# Side-chain changes in a minibinder designed against ribosomal protein bS20

## The starting interface

The starting design was an 82-residue, four-helix minibinder directed at the small ribosomal subunit protein bS20 from Planctomycetota.

Target sequence: MPAMPHSRNAKKRLRQNLKRRLRNRSVKHAIKTQIKKALAAYKTGNLELLRREVRLAFKKLDRAACKRIVHPNYAARKKSQLSAMLAKLEKSQPASSPA

Starting binder sequence: MSKEELSKLYFDLFVKYFRELGFSEEEIDKVDDLLMMLPRDDVDMIIKEYVEMVEEGGMTKEESKRFLKRVHEYVKEVLAQQ

Co-folded model of the target and the binder:
Amino acid sequence: MPAMPHSRNAKKRLRQNLKRRLRNRSVKHAIKTQIKKALAAYKTGNLELLRREVRLAFKKLDRAACKRIVHPNYAARKKSQLSAMLAKLEKSQPASSPA
Amino acid sequence: MSKEELSKLYFDLFVKYFRELGFSEEEIDKVDDLLMMLPRDDVDMIIKEYVEMVEEGGMTKEESKRFLKRVHEYVKEVLAQQ
């Protein structure tokens, strides 16, 4: 069975950088919110809104991964999922721009 | 291989092994969201430990579910700091 990090060490790290931890938590919350907005746009079939929300999500994910706030593979995985959502909706509405 | 490149490799292997054991993408997304709540160094350690355990002797789906339960408890402990 894999070992978990000792909780005392995790508690110490959390206390040492409270301001940074709060900013990072805020960034993580904003990412979750942005992904939720993209999912909502996808569910309603609003292609223009989905494009905007996915673009904003990519920006937030890339920046957070660059700053090591989130794991880069978390960011890559979410971007892949968002790209797949966008591609699926674009196929169902192929002439969204000028013909 | 850099430390960052190794971390990415382990994360990819972590997801791959969960898929091979039959976890759905929805279940894996929940794992992603759970791990996101932890400090980055904790995430790297937890993923590395799991991947190495799978590679050394394998893990069943039930053992992986117990691992996830322990991750949930660890997240609860970390977030209870106040």

All structures and effects on binding described here were computed, and none was measured in an experiment.

Binder helix 1 lay along the target's H71, P72 and N73. Helix 2 presented the acidic E25, D29, D32 and D33 to the target's basic R77 and K78, while binder M36 rested against target K28, I31, K32, V70 and Y74. Helices 3 and 4 cradled the target's N-terminal tail, M1 to P5, largely with nonpolar and aromatic side chains. Each design was made from, and compared with, the parent sequence, meaning the best one found up to that point.

## Charged contacts and the N-terminal tail

The first design combined E4D and D42N, and the predicted effect was negative. Binder E4 had formed a salt bridge with target R68, while D42 had paired with target R13 and touched P5. No reliable pose emerged. Shortening one acid and neutralizing the other may have weakened these pairings.

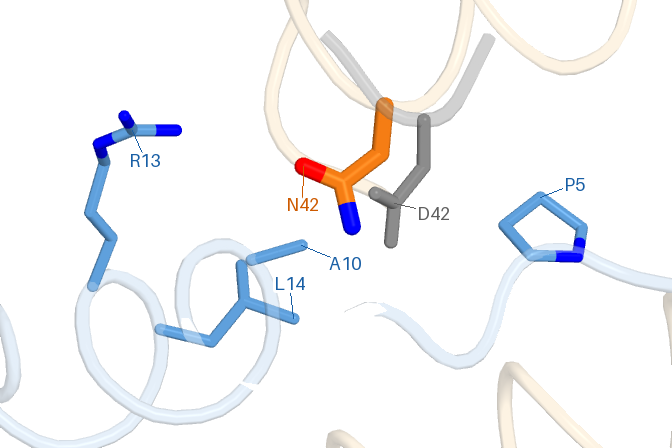
Binder D42N near target P5, A10, R13 and L14, with the old side chain in gray, the new one in orange and target residues in blue. Each close-up shows one of several predicted models, with close polar atoms joined by dashes; the discussion ignores those that don't recur across predictions.

D12S with D33K also had a negative predicted effect. Binder D12 had hydrogen-bonded to target N73, and D33 had paired with target K78. The complex could not be modelled with confidence. A lysine facing K78 would turn attraction into repulsion, although the serine may also have contributed.

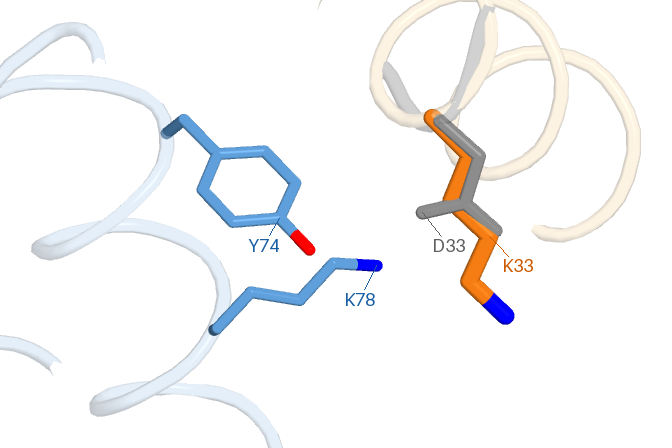
Binder D33K, laid onto the parent's pose, with target Y74 and K78.

For M37R with M53Y, the predicted effect was negative. Binder M37 had grazed target K28 and K32, and M53 had lain against target M1 and P2. The variant's placement was uncertain. Arginine near those lysines could be repelled, and a rigid tyrosine might fit the tail less well than methionine.

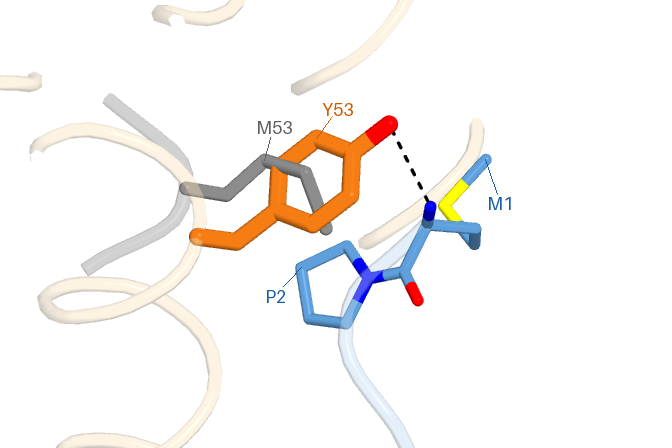
Binder M53Y beside target M1 and P2.

Pairing E25Q with E77K gave a negative predicted effect. Binder E25 had formed a salt bridge with target R77, and binder E77 a hydrogen bond with target S7. No dependable pose was found, perhaps because both mutations made the binder more positive against a basic target.

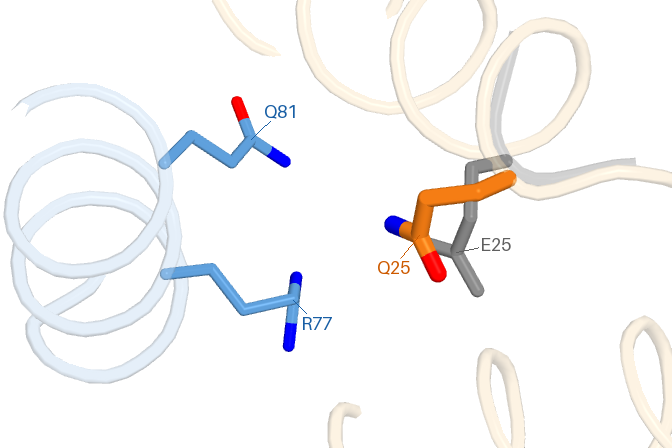
Binder E25Q with target R77 and Q81.

The predicted effect of R40Y with V71M was negative as well. Binder R40 had leaned on target H71, and binder V71 on target M4. The replacements might have crowded these sites, but without a trustworthy pose the cause remained open.

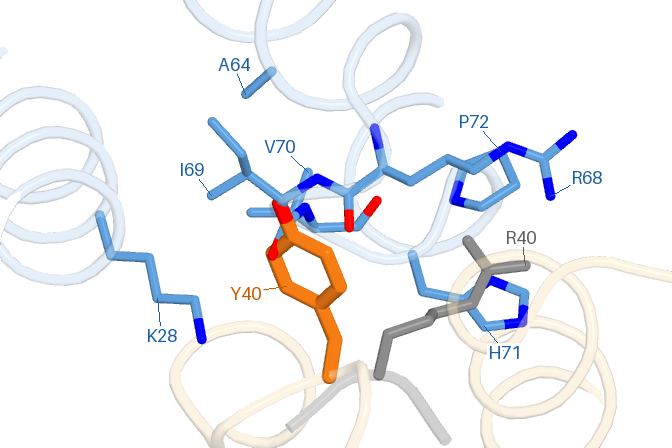
Binder R40Y, laid onto the parent's pose, near target K28, A64 and R68 to P72.

## The surface around target N73 and R77

D12T with E25D had an essentially neutral predicted effect, and the parent was kept. Binder T12 preserved the hydrogen bond to target N73, whereas the shorter D25 hardly reached target R77. Contacts of binder V15 with target R77 and binder Y74 with target S7 also lapsed. In this combination, the salt bridge at position 25 appeared dispensable.

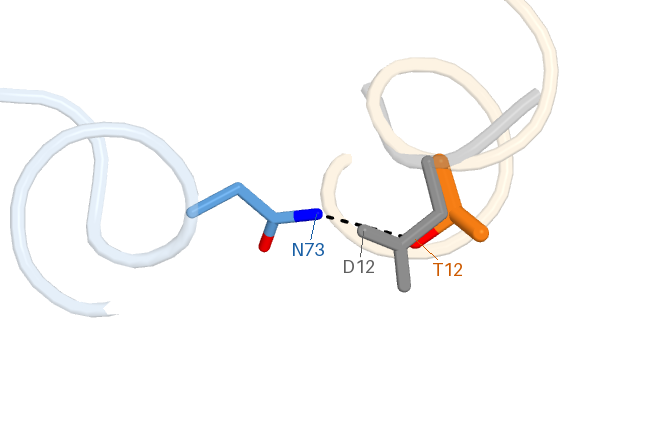
Binder D12T beside target N73.

F11Y with D12N produced a large positive predicted effect, and this design became the parent sequence. Binder Y11 still lay against target H71 and N73 but lost phenylalanine's contact with target Y74, while N12 retained the hydrogen bond to N73. Binder R40 gained contact with target R68, and the contacts of binder E25 with target R77 and binder Y74 with target S7 disappeared. A ring with a hydroxyl and a neutral amide may suit this polar surface, but the contacts did not explain the size of the gain, and neither mutation was tested alone.

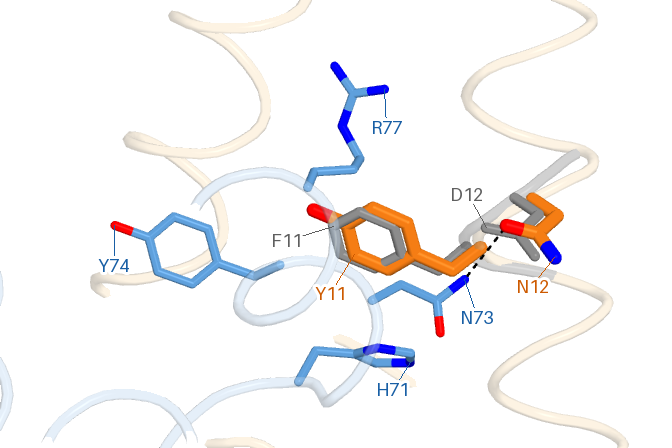
Binder F11Y and D12N with target H71, N73, Y74 and R77.

## Binder helix 4

H72F alone had a strongly negative predicted effect. Neither histidine nor phenylalanine at binder position 72 made a lasting contact with the target, and the salt bridge from binder E25 to target R77 actually returned. The cause was presumably indirect, perhaps a change in the binder's own packing.

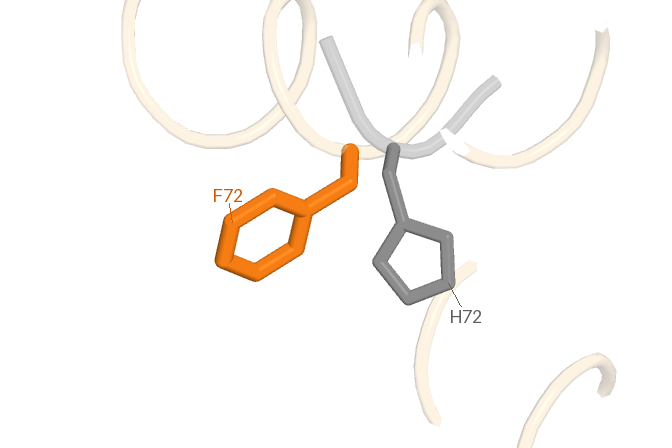
Binder H72F, with no target residue close enough to be drawn.

The predicted effect of R70A was also strongly negative. In this parent, binder R70 had lain against target M4, which alanine scarcely reached. The E25 salt bridge returned here too, without rescuing the design. The long arginine side chain probably helped hold the target's tail.

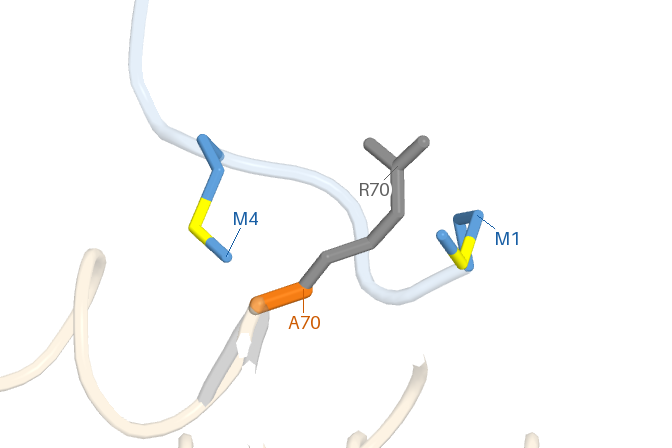
Binder R70A with target M1 and M4.

## The helix 2 face and surrounding positions

D32L had a positive predicted effect and was carried forward into a new parent sequence. Binder D32 had touched target Y74 and R77 and formed a salt bridge with the latter. Leucine gave up the bridge but stayed against both residues, and probably suited the aromatic ring and the arginine's hydrocarbon stem better. Binder Y11 gained contact with target Y74, binder D33 hydrogen-bonded to that same residue, and binder E25 again paired with target R77, although V15 lost touch with it. Even on this basic surface, one acid was better replaced by a nonpolar group.

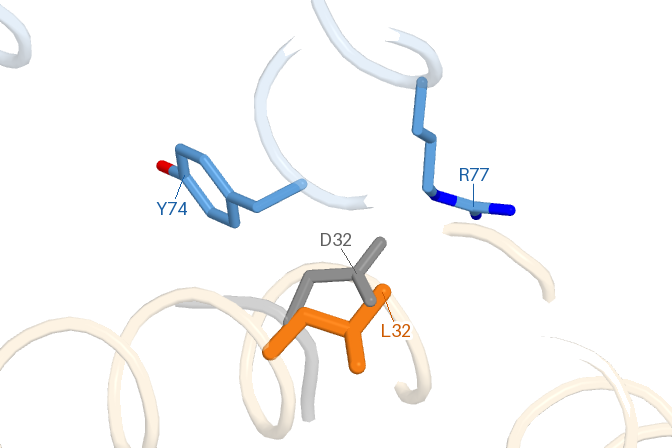
Binder D32L against target Y74 and R77.

With D41E and K76E, the predicted effect was negative. Neither binder position had held a steady target contact. The longer E41 reached target R21 to form a salt bridge and E76 remained unengaged, while binder D42 lost contact with target P5. An added ion pair was therefore no guarantee of improvement.

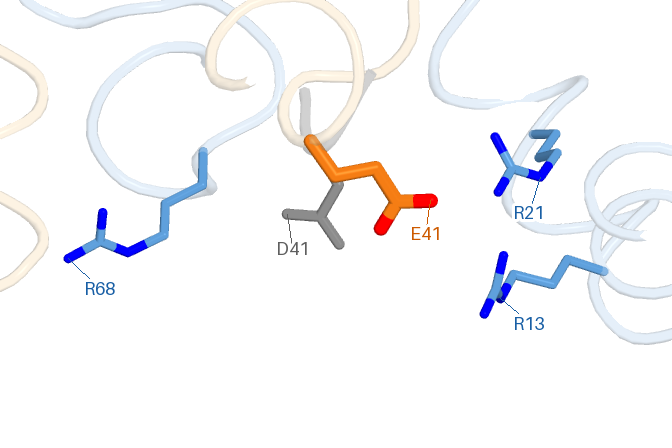
Binder D41E with target R13, R21 and R68.

A large negative predicted effect followed S7V with D29F. Binder S7 had hydrogen-bonded to target H71, while D29 had bridged target R77 and K78 and hydrogen-bonded to target Q81. No credible pose remained. Neither nonpolar side chain could supply those bonds, which may account for the loss.

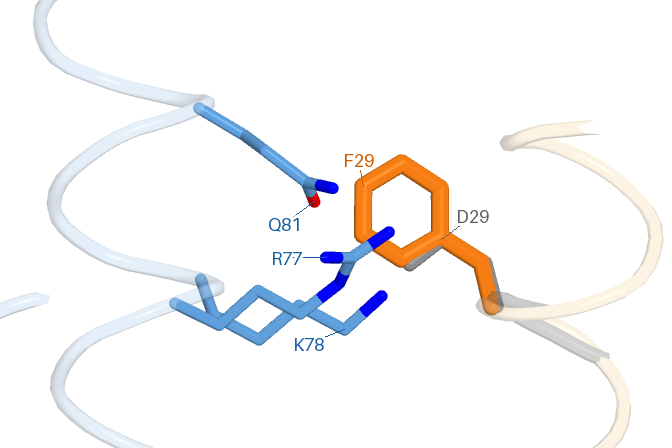
Binder D29F, laid onto the parent's pose, with target R77, K78 and Q81.

## The interface margins and the tail-binding groove

K3E had a negative predicted effect. Binder position 3 had no persistent target contact with either side chain. Elsewhere, binder M36 moved from target K28 and K32 toward H71, P39 met target R21, and D42 left target P5. How a distant charge reversal caused this shift was unclear, but extra negative charge did not help here.

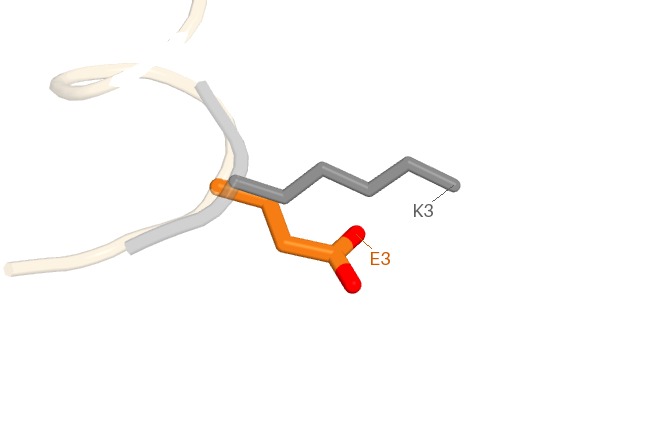
Binder K3E, with no target residue within drawing range.

M53Q with K76E left predicted binding about unchanged, and the parent was retained. Binder Q53 kept methionine's contact with target P2 but not with M1, and E76 again stayed clear of the target. The tolerance of K76E here suggested, without proving, that D41E had caused the earlier decline.

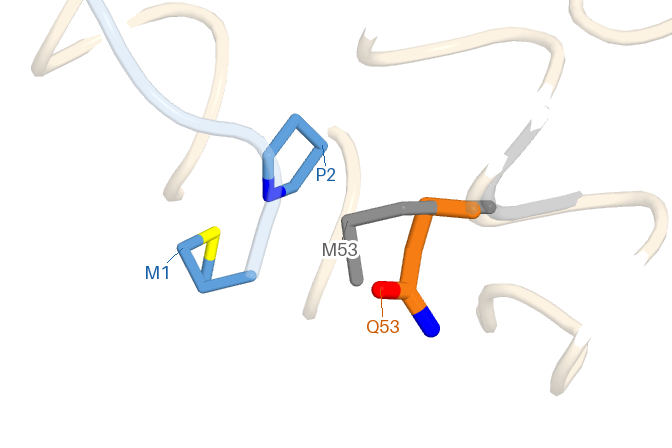
Binder M53Q beside target M1 and P2.

For Y11L with R70M, the predicted effect was strongly negative. Binder Y11 had covered target H71, N73 and Y74, while R70 had touched target M1 and hydrogen-bonded to the backbone of P2. The variant could not be placed reliably. Leucine lacks the flat ring and methionine cannot donate that bond, so either change could have been responsible.

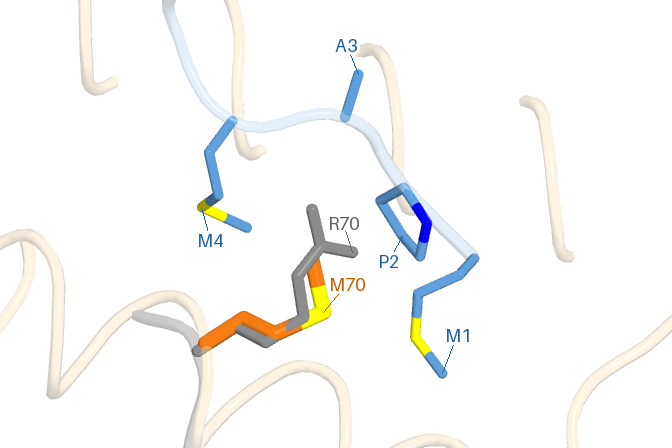
Binder R70M, laid onto the parent's pose, with target M1, P2, A3 and M4.

H72F, now on the parent containing L32, had a negative predicted effect. The position again stayed out of steady contact, but binder D42 and I46 lost target P5, and binder R70 lost target M1. An indirect loosening of the tail was plausible, although these losses had not appeared in the earlier H72F design.

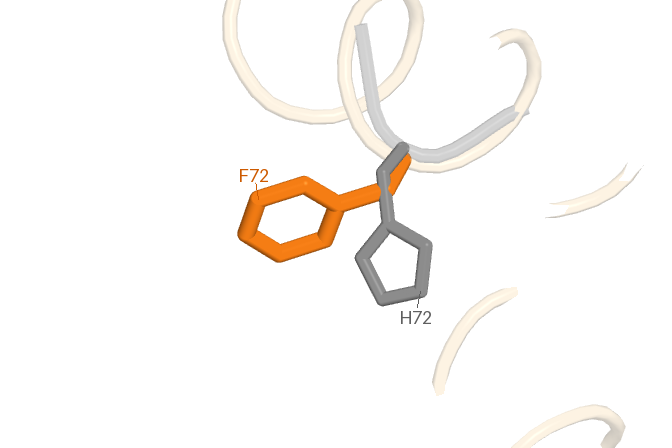
Binder H72F in the L32 parent, with no target residue near enough to show.

The predicted effect of N12D with Y50F was close to neutral, so the parent stood. Binder D12 kept the hydrogen bond to target N73, while F50 lost tyrosine's contact with target P2. Binder M37 gained contact with target K28, and L79 a backbone hydrogen bond with target R25. That aspartate could return hinted that F11Y had driven the earlier gain, though Y50F confounded the comparison.

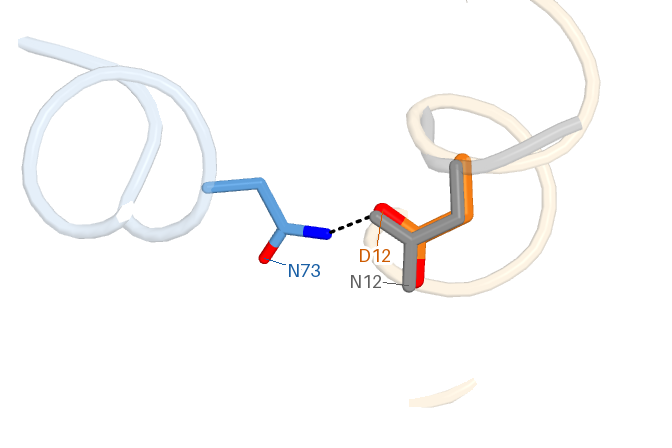
Binder N12D beside target N73.

## Binder helices 2 and 3 and their connecting loop

L34Y with K48R had a large negative predicted effect. Neither binder position engaged the target steadily before or after. Binder M36 again exchanged target K28 and K32 for H71, and I46 lost target P5, while P39 and Q82 picked up target R21 and L18, respectively. The bulkier tyrosine may have disturbed the binder's helix packing, but its role was not isolated.

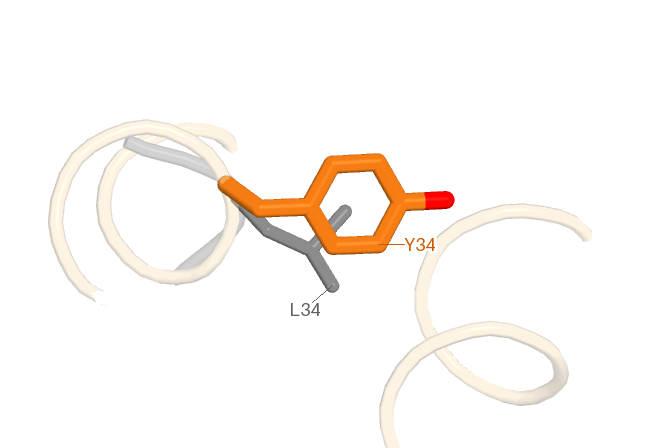
Binder L34Y, with no target residue close enough to appear.

L38N with P39W gave a strongly negative predicted effect. Binder L38 had made a backbone hydrogen bond with target K28, and P39 had only brushed target L14 and K28. The variant yielded no convincing pose. Exchanging leucine for a polar residue and proline for a bulky one may have reshaped the loop.

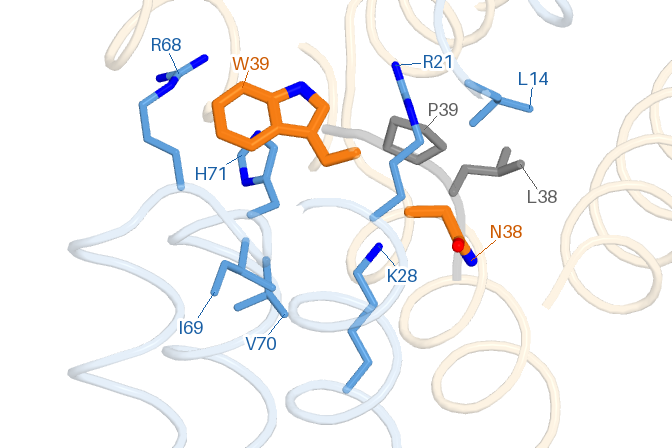
Binder P39W and L38N, laid onto the parent's pose, near target L14, R21, K28 and R68 to H71.

## The resulting interface

The best design carried F11Y, D12N and D32L. Its modelled interface was confident, and its predicted binding was far better than that of the starting design.

Final binder sequence: MSKEELSKLYYNLFVKYFRELGFSEEEIDKVLDLLMMLPRDDVDMIIKEYVEMVEEGGMTKEESKRFLKRVHEYVKEVLAQQ

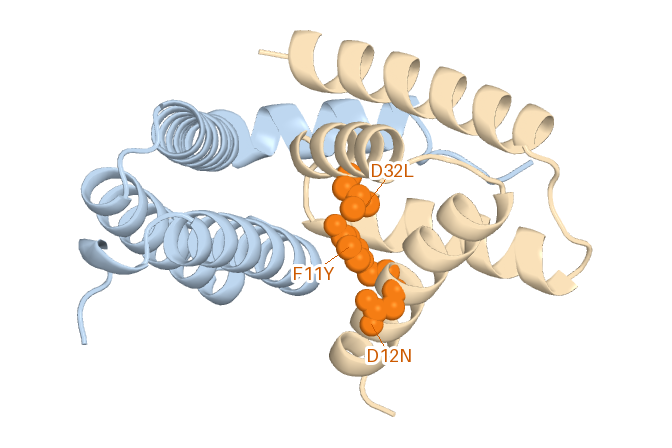
The whole final complex, with the target in pale blue, the binder in pale orange and the side chains that differ from the start as orange spheres.

The predictions favored a mixed surface against target H71 to K78: an aromatic residue, preferably tyrosine, at binder position 11, a small hydrogen-bonding residue at 12, and leucine at 32 against target Y74 and R77. The best design flanked these with acids at binder positions 25, 29 and 33, facing target R77 and K78. It also kept binder S7 on target H71, and E4 and D42 on target R68 and R13. Support for these polar residues came only from paired mutations, and position 25 appeared to tolerate a shorter acid.

At the target's tail, the predictions favored a long side chain at binder position 70, where arginine could also bond to the backbone, alongside the packing of I46, F67, V71 and Y74. Binder positions 50 and 53 accepted some change. Near target K28 and K32, the better designs retained binder M36 and the L38–P39 loop.

The predictions argued against placing positive charges opposite the target's basic residues, stripping side-chain hydrogen bonds from positions 7 and 29 together, or adding acids indiscriminately. They also disfavored designs with new aromatic bulk at binder positions 34, 39 or 72, even though these had little or no direct contact with the target.